Side-chain swaps in a minibinder against a capsid cement protein

The target is a capsid cement protein from an uncultured Agathobaculum species.

Target sequence: MNFGNSVNTSPYFQGEAGAAIEDPRGKAVKFSSGQFVLGTANDAVVGIVPITSDQNLQQGDPIDVVWKDMTLALAGGEIAAGDVLACDSNGAMVKASAAGGTIGVAMEAAASGQYFHMIVERGTFTAAG

Starting binder, 86 residues: GRHRRRRYRLRVVVAVDGKIVQTDIYLDSADNLLEIAKAIAKEIVARLRAANGDDDDRPYRLEFLAAEVTKKGRRRLIGHREILIQ

All structures and outcomes below are computed rather than measured, and real binding may differ.

The first mutant combines Arg11Tyr with Asp17Gln and ranks far below the starting binder. In the binder's first strand, Arg11 lies against target Thr52, hydrogen-bonds to the backbone of Thr52 and Ser53, and forms a salt bridge with Asp54. The binder's loop residue Asp17 only grazes target Gln114. The mutant cannot be placed reliably. Losing the arginine's charge is the likelier cause, although the swaps are not separated.

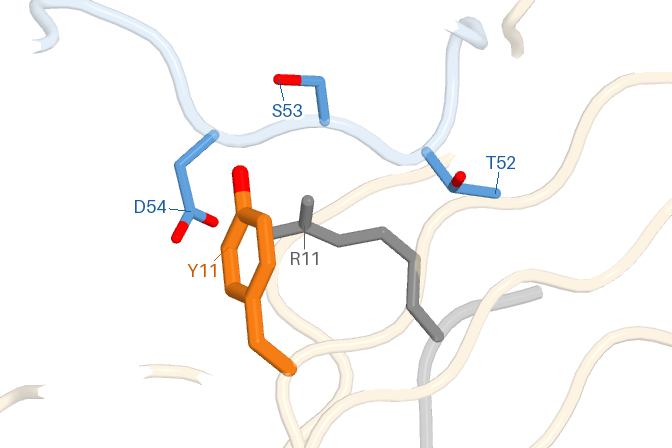
Arg11Tyr, laid onto the earlier pose near target Thr52, Ser53 and Asp54, with the old side chain gray, the new one orange and target residues blue. Only one of the repeated predictions is pictured each time, with dashes for its possible hydrogen bonds; the text follows the consensus of the predictions, so the two can differ.

Glu82Leu, in the binder's fourth strand, is favored by the calculation and becomes the parent sequence, the best design so far. The glutamate hardly reaches target Met70, and the leucine only brushes Ser6 and Val7, but the binder shifts. Its Val45 gains target Met1, its Arg61 pairs with target Glu108, and its Glu63 meets target Ile51, while its Ala15 leaves target Leu72. Removing a charge near nonpolar residues may allow this new seating.

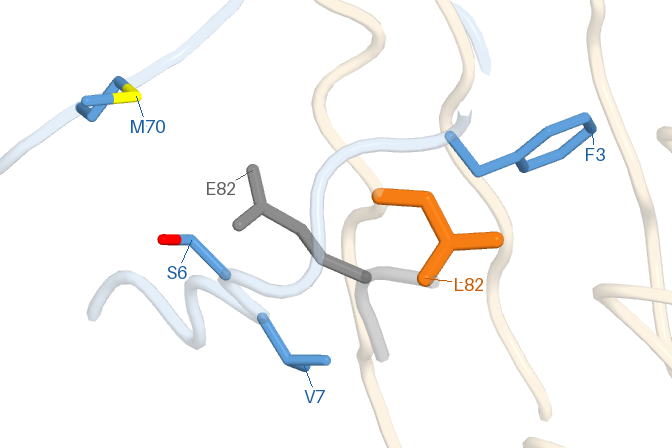
Glu82Leu with target Phe3, Ser6, Val7 and Met70.

With His80Thr, in the same strand, computed binding goes down. The histidine has only marginal contact with target Asn8 and Thr9, whereas the threonine rests against Tyr12. These contacts do not explain the decline, and the parent sequence stands.

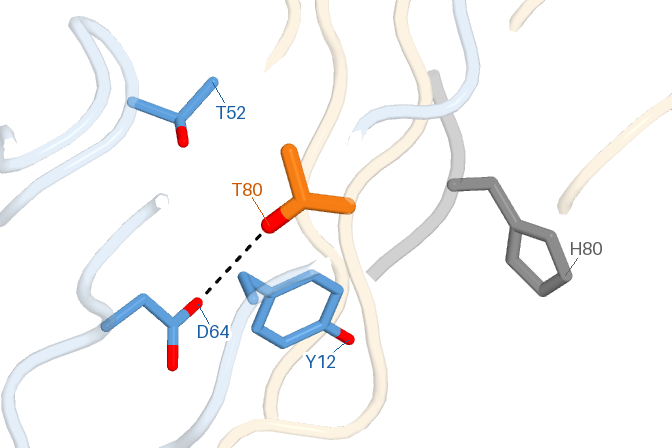
His80Thr, with the old binder laid onto the new pose, near target Tyr12, Thr52 and Asp64.

The next mutant carries Leu77Ile and Leu84Thr, both in the fourth strand, and ranks higher. Ile77 keeps the leucine's contact with target Tyr12 but not with Asp64, and position 84 stays loosely beside target Phe3 and Gly4. Elsewhere, binder Glu63 gains a hydrogen bond to target Tyr12, and binder His80 settles on target Thr9 and bonds to the backbone of Ser10. Both new residues are β-branched, a shape that suits strands, so they may help by steadying this one. Both are carried forward.

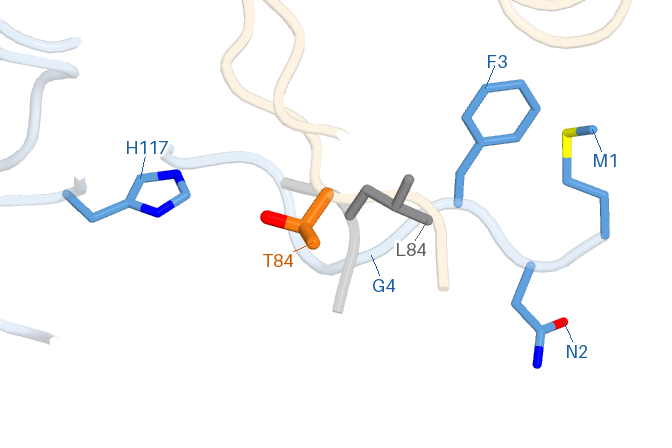
Leu84Thr with target Met1, Asn2, Phe3, Gly4 and His117.

Val13Ile, in the first strand, is strongly disfavored. The binder's valine fits against target Ile51 and Thr52, and with isoleucine no dependable arrangement is found. Since the swap comes alone and adds only a methylene group, the site appears to have little room to spare.

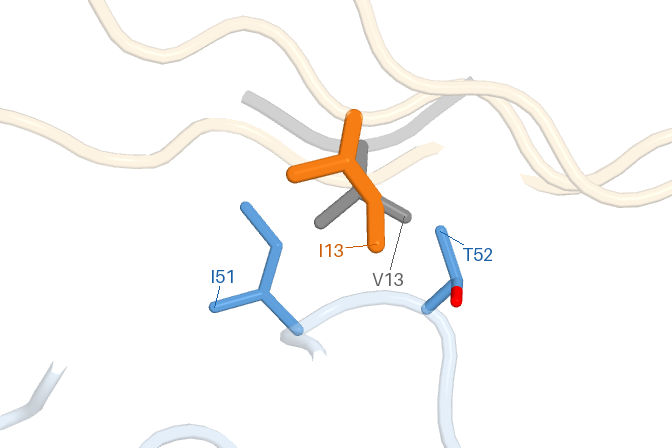
Val13Ile with target Ile51 and Thr52.

Pairing Leu62Ile with Phe64Met in the third strand leaves the ranking essentially unchanged, and the parent sequence is kept. Binder position 62 skims target Leu72 before and after, while Met64 loses the phenylalanine's faint contact with target Phe3 and Thr52. Binder Glu63 gains a hydrogen bond to the backbone of target Ile51, and binder His80 loosens against target Ser10. These small changes may cancel.

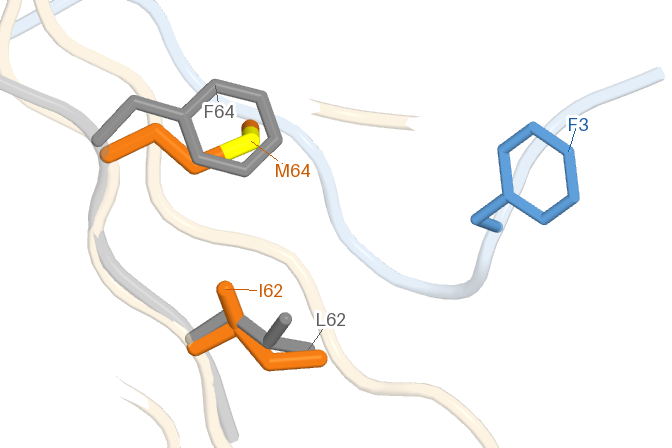
Phe64Met and Leu62Ile with target Phe3.

Computed binding falls sharply for Glu63Gln with Leu65Val, also in the third strand. Binder Glu63 hydrogen-bonds to target Tyr12 and lies on Ile51 and Thr52. The glutamine keeps only Thr52, which binder position 65 touches as either leucine or valine. The binder shifts, making new hydrogen bonds to the backbone of target Ser53 and Tyr115, but its Arg61 loses target Leu72 and Glu108. A carboxylate accepts a tyrosine's hydrogen bond more strongly than an amide does, which may matter here, though the shorter valine could contribute.

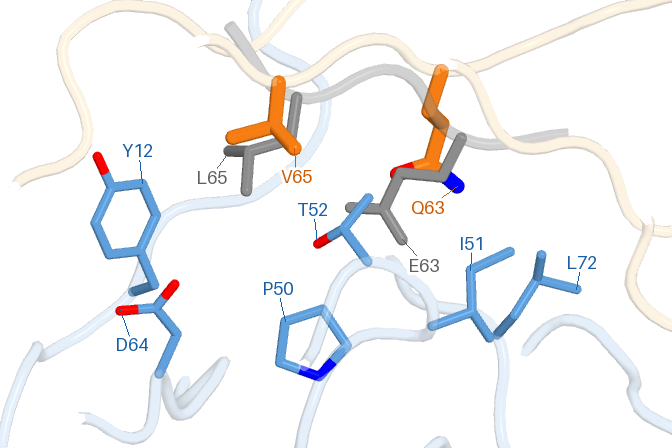
Glu63Gln and Leu65Val amid target Tyr12, Ile51, Thr52 and Asp64.

Arg11His together with Leu82Val ranks much lower. In the parent sequence, Arg11 holds target Thr52 and Asp54, and Leu82 now nestles among target Val7, Met70, Thr71 and Leu72. The mutant has no trustworthy placement. Histidine is shorter than arginine and mostly uncharged, and valine would fill less of the nonpolar patch, so either could be responsible.

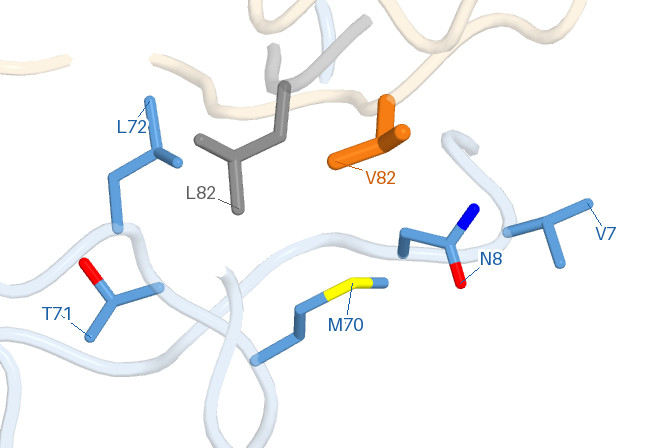
Leu82Val with target Val7, Asn8, Met70, Thr71 and Leu72.

The calculation heavily disfavors Glu63Leu combined with His80Trp. Leucine cannot make binder Glu63's hydrogen bond to target Tyr12, and tryptophan brings a much larger ring to where binder His80 meets target Thr9, Ser10 and Tyr12. No convincing complex emerges, so a lost bond and crowding are only possible explanations.

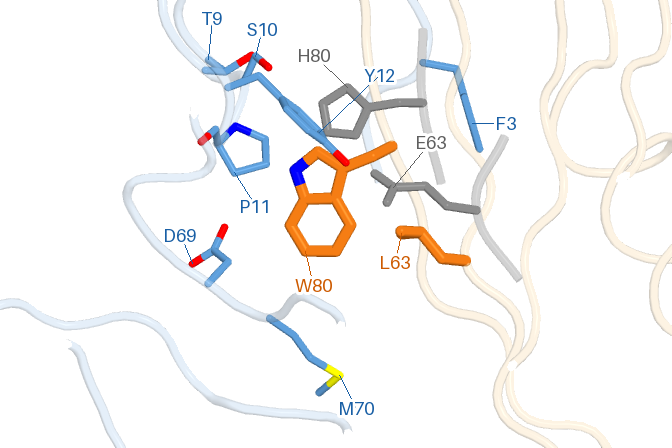
His80Trp and Glu63Leu near target Thr9, Ser10, Tyr12 and Met70.

For Arg81Asn with Thr84Arg, both in the fourth strand, computed binding goes down. Binder position 81 trades contact with target Ser6 for Val7 and a hydrogen bond to Thr9, while Arg84 remains as loosely engaged as the threonine. Binder Glu63 switches its hydrogen bond from target Tyr12 to the backbone of Ile51, and binder His80 loses target Thr9 and its bond to Ser10. The new bonds apparently do not repay these losses.

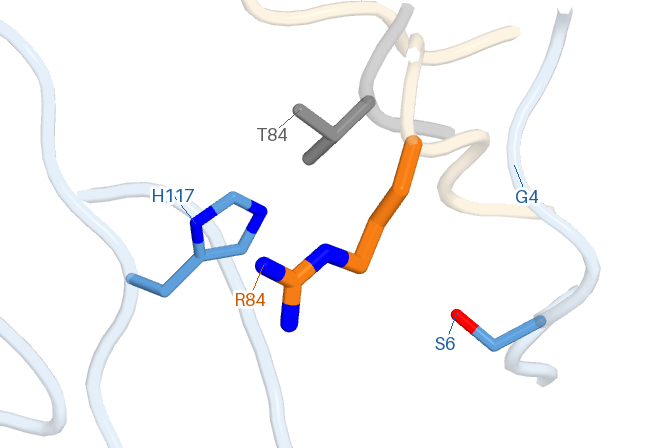
Thr84Arg with target Gly4, Ser6 and His117.

His80Thr returns alongside Ile83Met, and this mutant ranks higher, becoming the parent sequence. Thr80 keeps target Tyr12 but gives up Thr9 and Ser10. Further along the strand, the longer Met83 retains target Phe3 and also reaches Ser6. Binder Leu62 and Leu65 gain target Phe3 and Tyr12, respectively, suggesting better packing around both rings. His80Thr was disfavored alone in an earlier parent, so the gain may come from the methionine, the combination or the changed background.

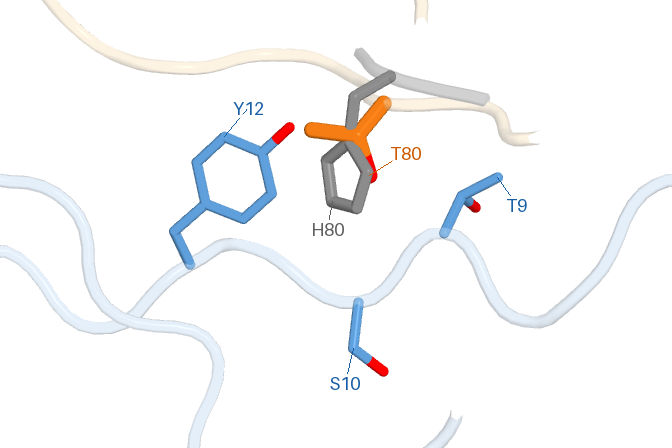
His80Thr with target Thr9, Ser10 and Tyr12.

Gly79Ser, in the fourth strand, ranks below the parent sequence. Neither residue makes lasting contact with the target. Binder Gln86 gains a backbone hydrogen bond with target Asn2, but binder Leu62 leaves target Phe3. The effect is presumably indirect, perhaps because serine restricts the backbone more than glycine does.

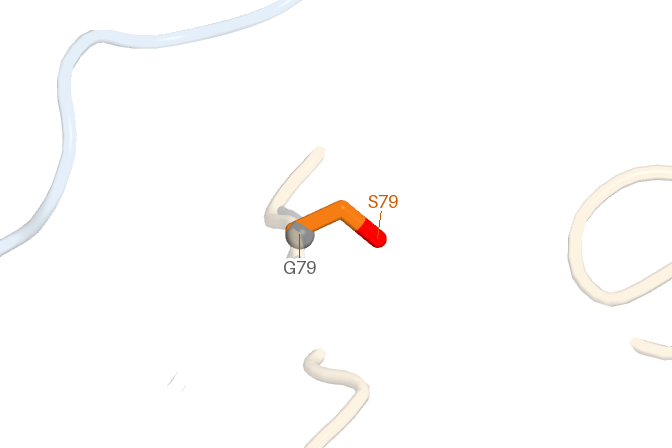
Gly79Ser, with no target residue close enough to be drawn.

A large drop in computed binding follows Leu82Tyr with Gln86Met. Binder Leu82 sits on target Met70, Thr71 and Leu72, whereas the tyrosine lies against Val7 instead. At the binder's tip, Met86 loses the glutamine's light touch on target Met1 and Asn2. Binder Thr80 gains target Thr9, but Leu65 leaves target Tyr12, and Arg81 and Met83 lose target Ser6. The tyrosine may fit the leucine's site poorly and disturb its neighbors, although it is not tested alone.

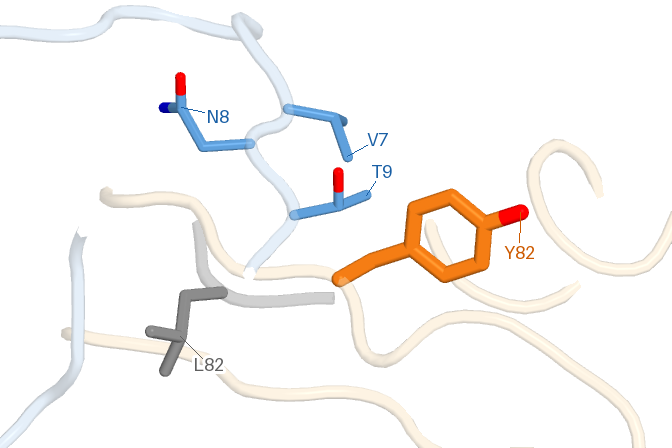
Leu82Tyr, with the old binder laid onto the new pose, near target Val7, Asn8 and Thr9.

Lys38Arg, in the binder's helix, and Leu65Lys are together disfavored. Position 38 stays on target Phe3. Lys65 keeps target Tyr12 and Thr52, adding a hydrogen bond to the Thr52 backbone and a salt bridge with Asp64. However, binder Arg75 loses its own bridge to that aspartate, and binder Lys42 and Leu62 lose target Met1 and Phe3, respectively. The lysine seems to replace an existing charge pair rather than add one.

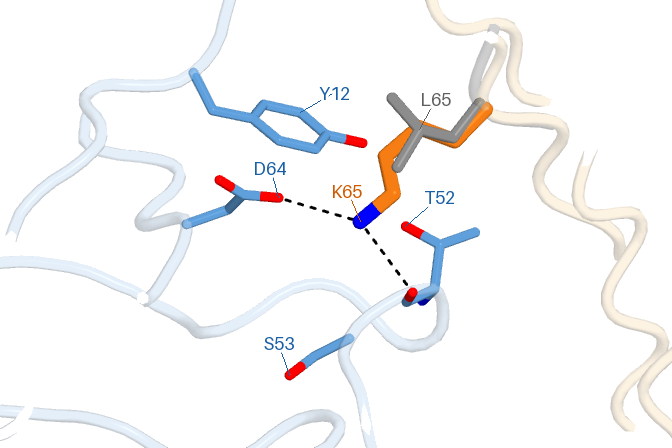
Leu65Lys with target Tyr12, Thr52, Ser53 and Asp64.

The mutant with Arg11Phe and Leu82Ile ranks far lower. Phenylalanine can supply neither the arginine's hydrogen bond to target Thr52 nor its salt bridge with Asp54. Isoleucine keeps the leucine's size but presents a different shape to target Met70, Thr71 and Leu72. The binder's position becomes uncertain, as with the other swaps of Arg11, each of which also came with a second change.

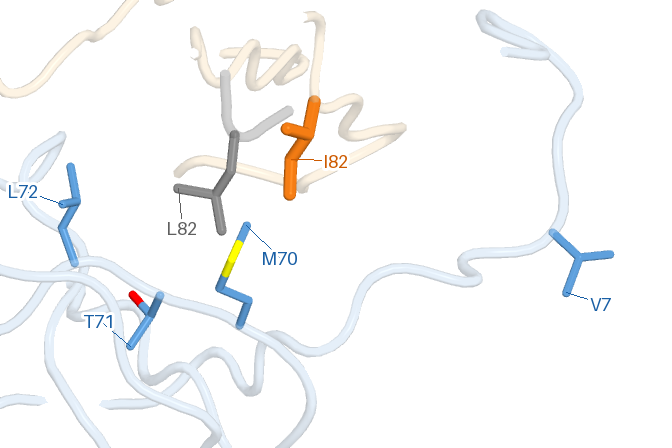
Leu82Ile with target Val7, Met70, Thr71 and Leu72.

Val69Ile with Arg81His makes no appreciable difference to computed binding, and neither swap is kept. Position 69, in the binder's third strand, has no stable target contact either way. His81 preserves the arginine's hydrogen bond to target Ser6, adds one to Asn8, and lies along Ser6 to Asn8, while binder Leu62 loses target Phe3. More contact with this loop evidently need not improve the ranking.

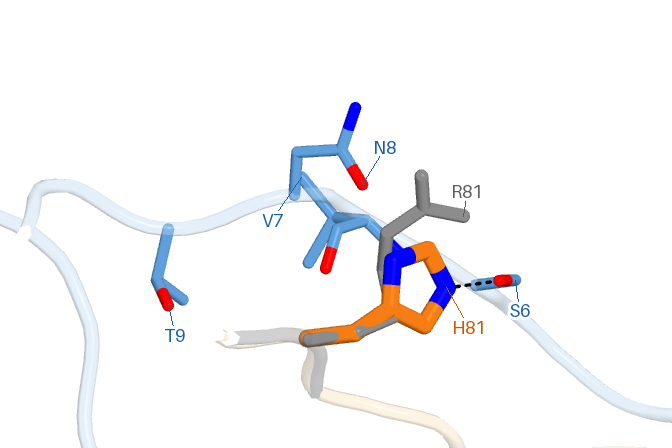
Arg81His with target Ser6, Val7, Asn8 and Thr9.

Glu63Ile with Arg75His is strongly disfavored by the calculation. The swaps remove the binder's carboxylate that bonds to target Tyr12 and its arginine that pairs with target Asp64, and the complex cannot be modelled with confidence. Either loss may matter, though every mutant that replaces Glu63 ranks far lower.

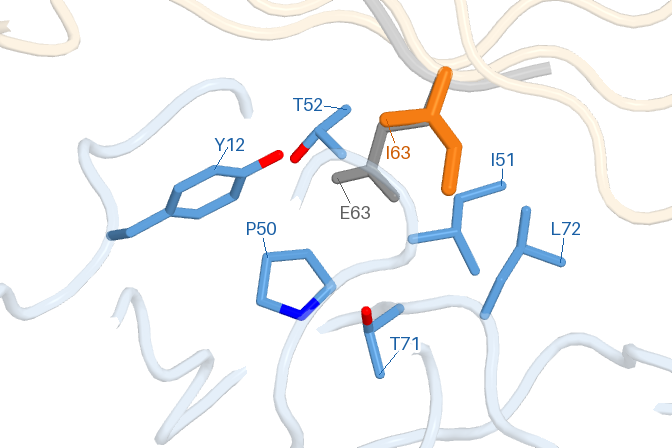
Glu63Ile, laid onto the earlier pose, near target Tyr12, Ile51, Thr52 and Leu72.

The best design overall carries Leu77Ile, His80Thr, Glu82Leu, Ile83Met and Leu84Thr, all in the fourth strand. It ranks far above the starting binder, and its interface is predicted with confidence.

Final sequence: GRHRRRRYRLRVVVAVDGKIVQTDIYLDSADNLLEIAKAIAKEIVARLRAANGDDDDRPYRLEFLAAEVTKKGRRRIIGTRLMTIQ

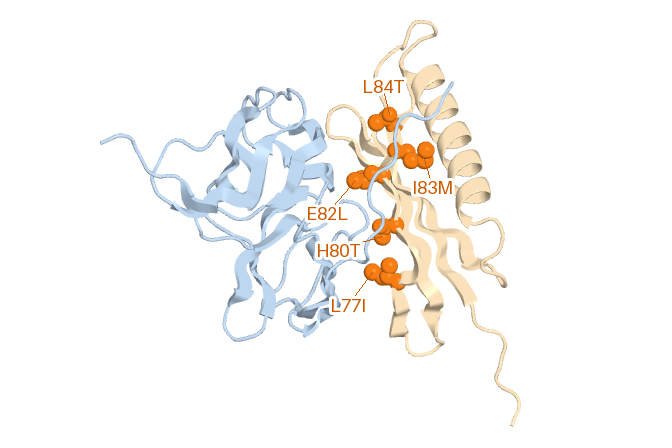
The final complex, with the target pale blue, the binder pale orange and side chains that differ from the start as orange spheres.

The predictions favor a binder that covers the target's nonpolar patches closely and surrounds them with matched polar partners. Binder Val13 fits target Ile51 and Thr52, Ala15 and Ile20 cover target Tyr115, and Leu82 rests on target Met70 to Leu72. Around target Tyr12, the favored arrangement is Leu65, Ile77 and Thr80 for packing, with Glu63 accepting a hydrogen bond. Binder Arg11, Arg61 and Arg75 provide long, positive side chains for target Asp54, Glu108 and Asp64, respectively. Target Met1 and Phe3 are enclosed by binder Lys38, Lys42, Val45, Leu62, Met83 and Ile85, while Thr84 pairs its backbone with target Gly4.

The calculation argues against extra bulk at binder position 13, serine at 79 and glutamate at 82. On the weaker evidence of paired swaps, it also discourages replacing Arg11, Glu63 or Leu82, or adding a lysine at 65 that appears to compete with Arg75 for target Asp64.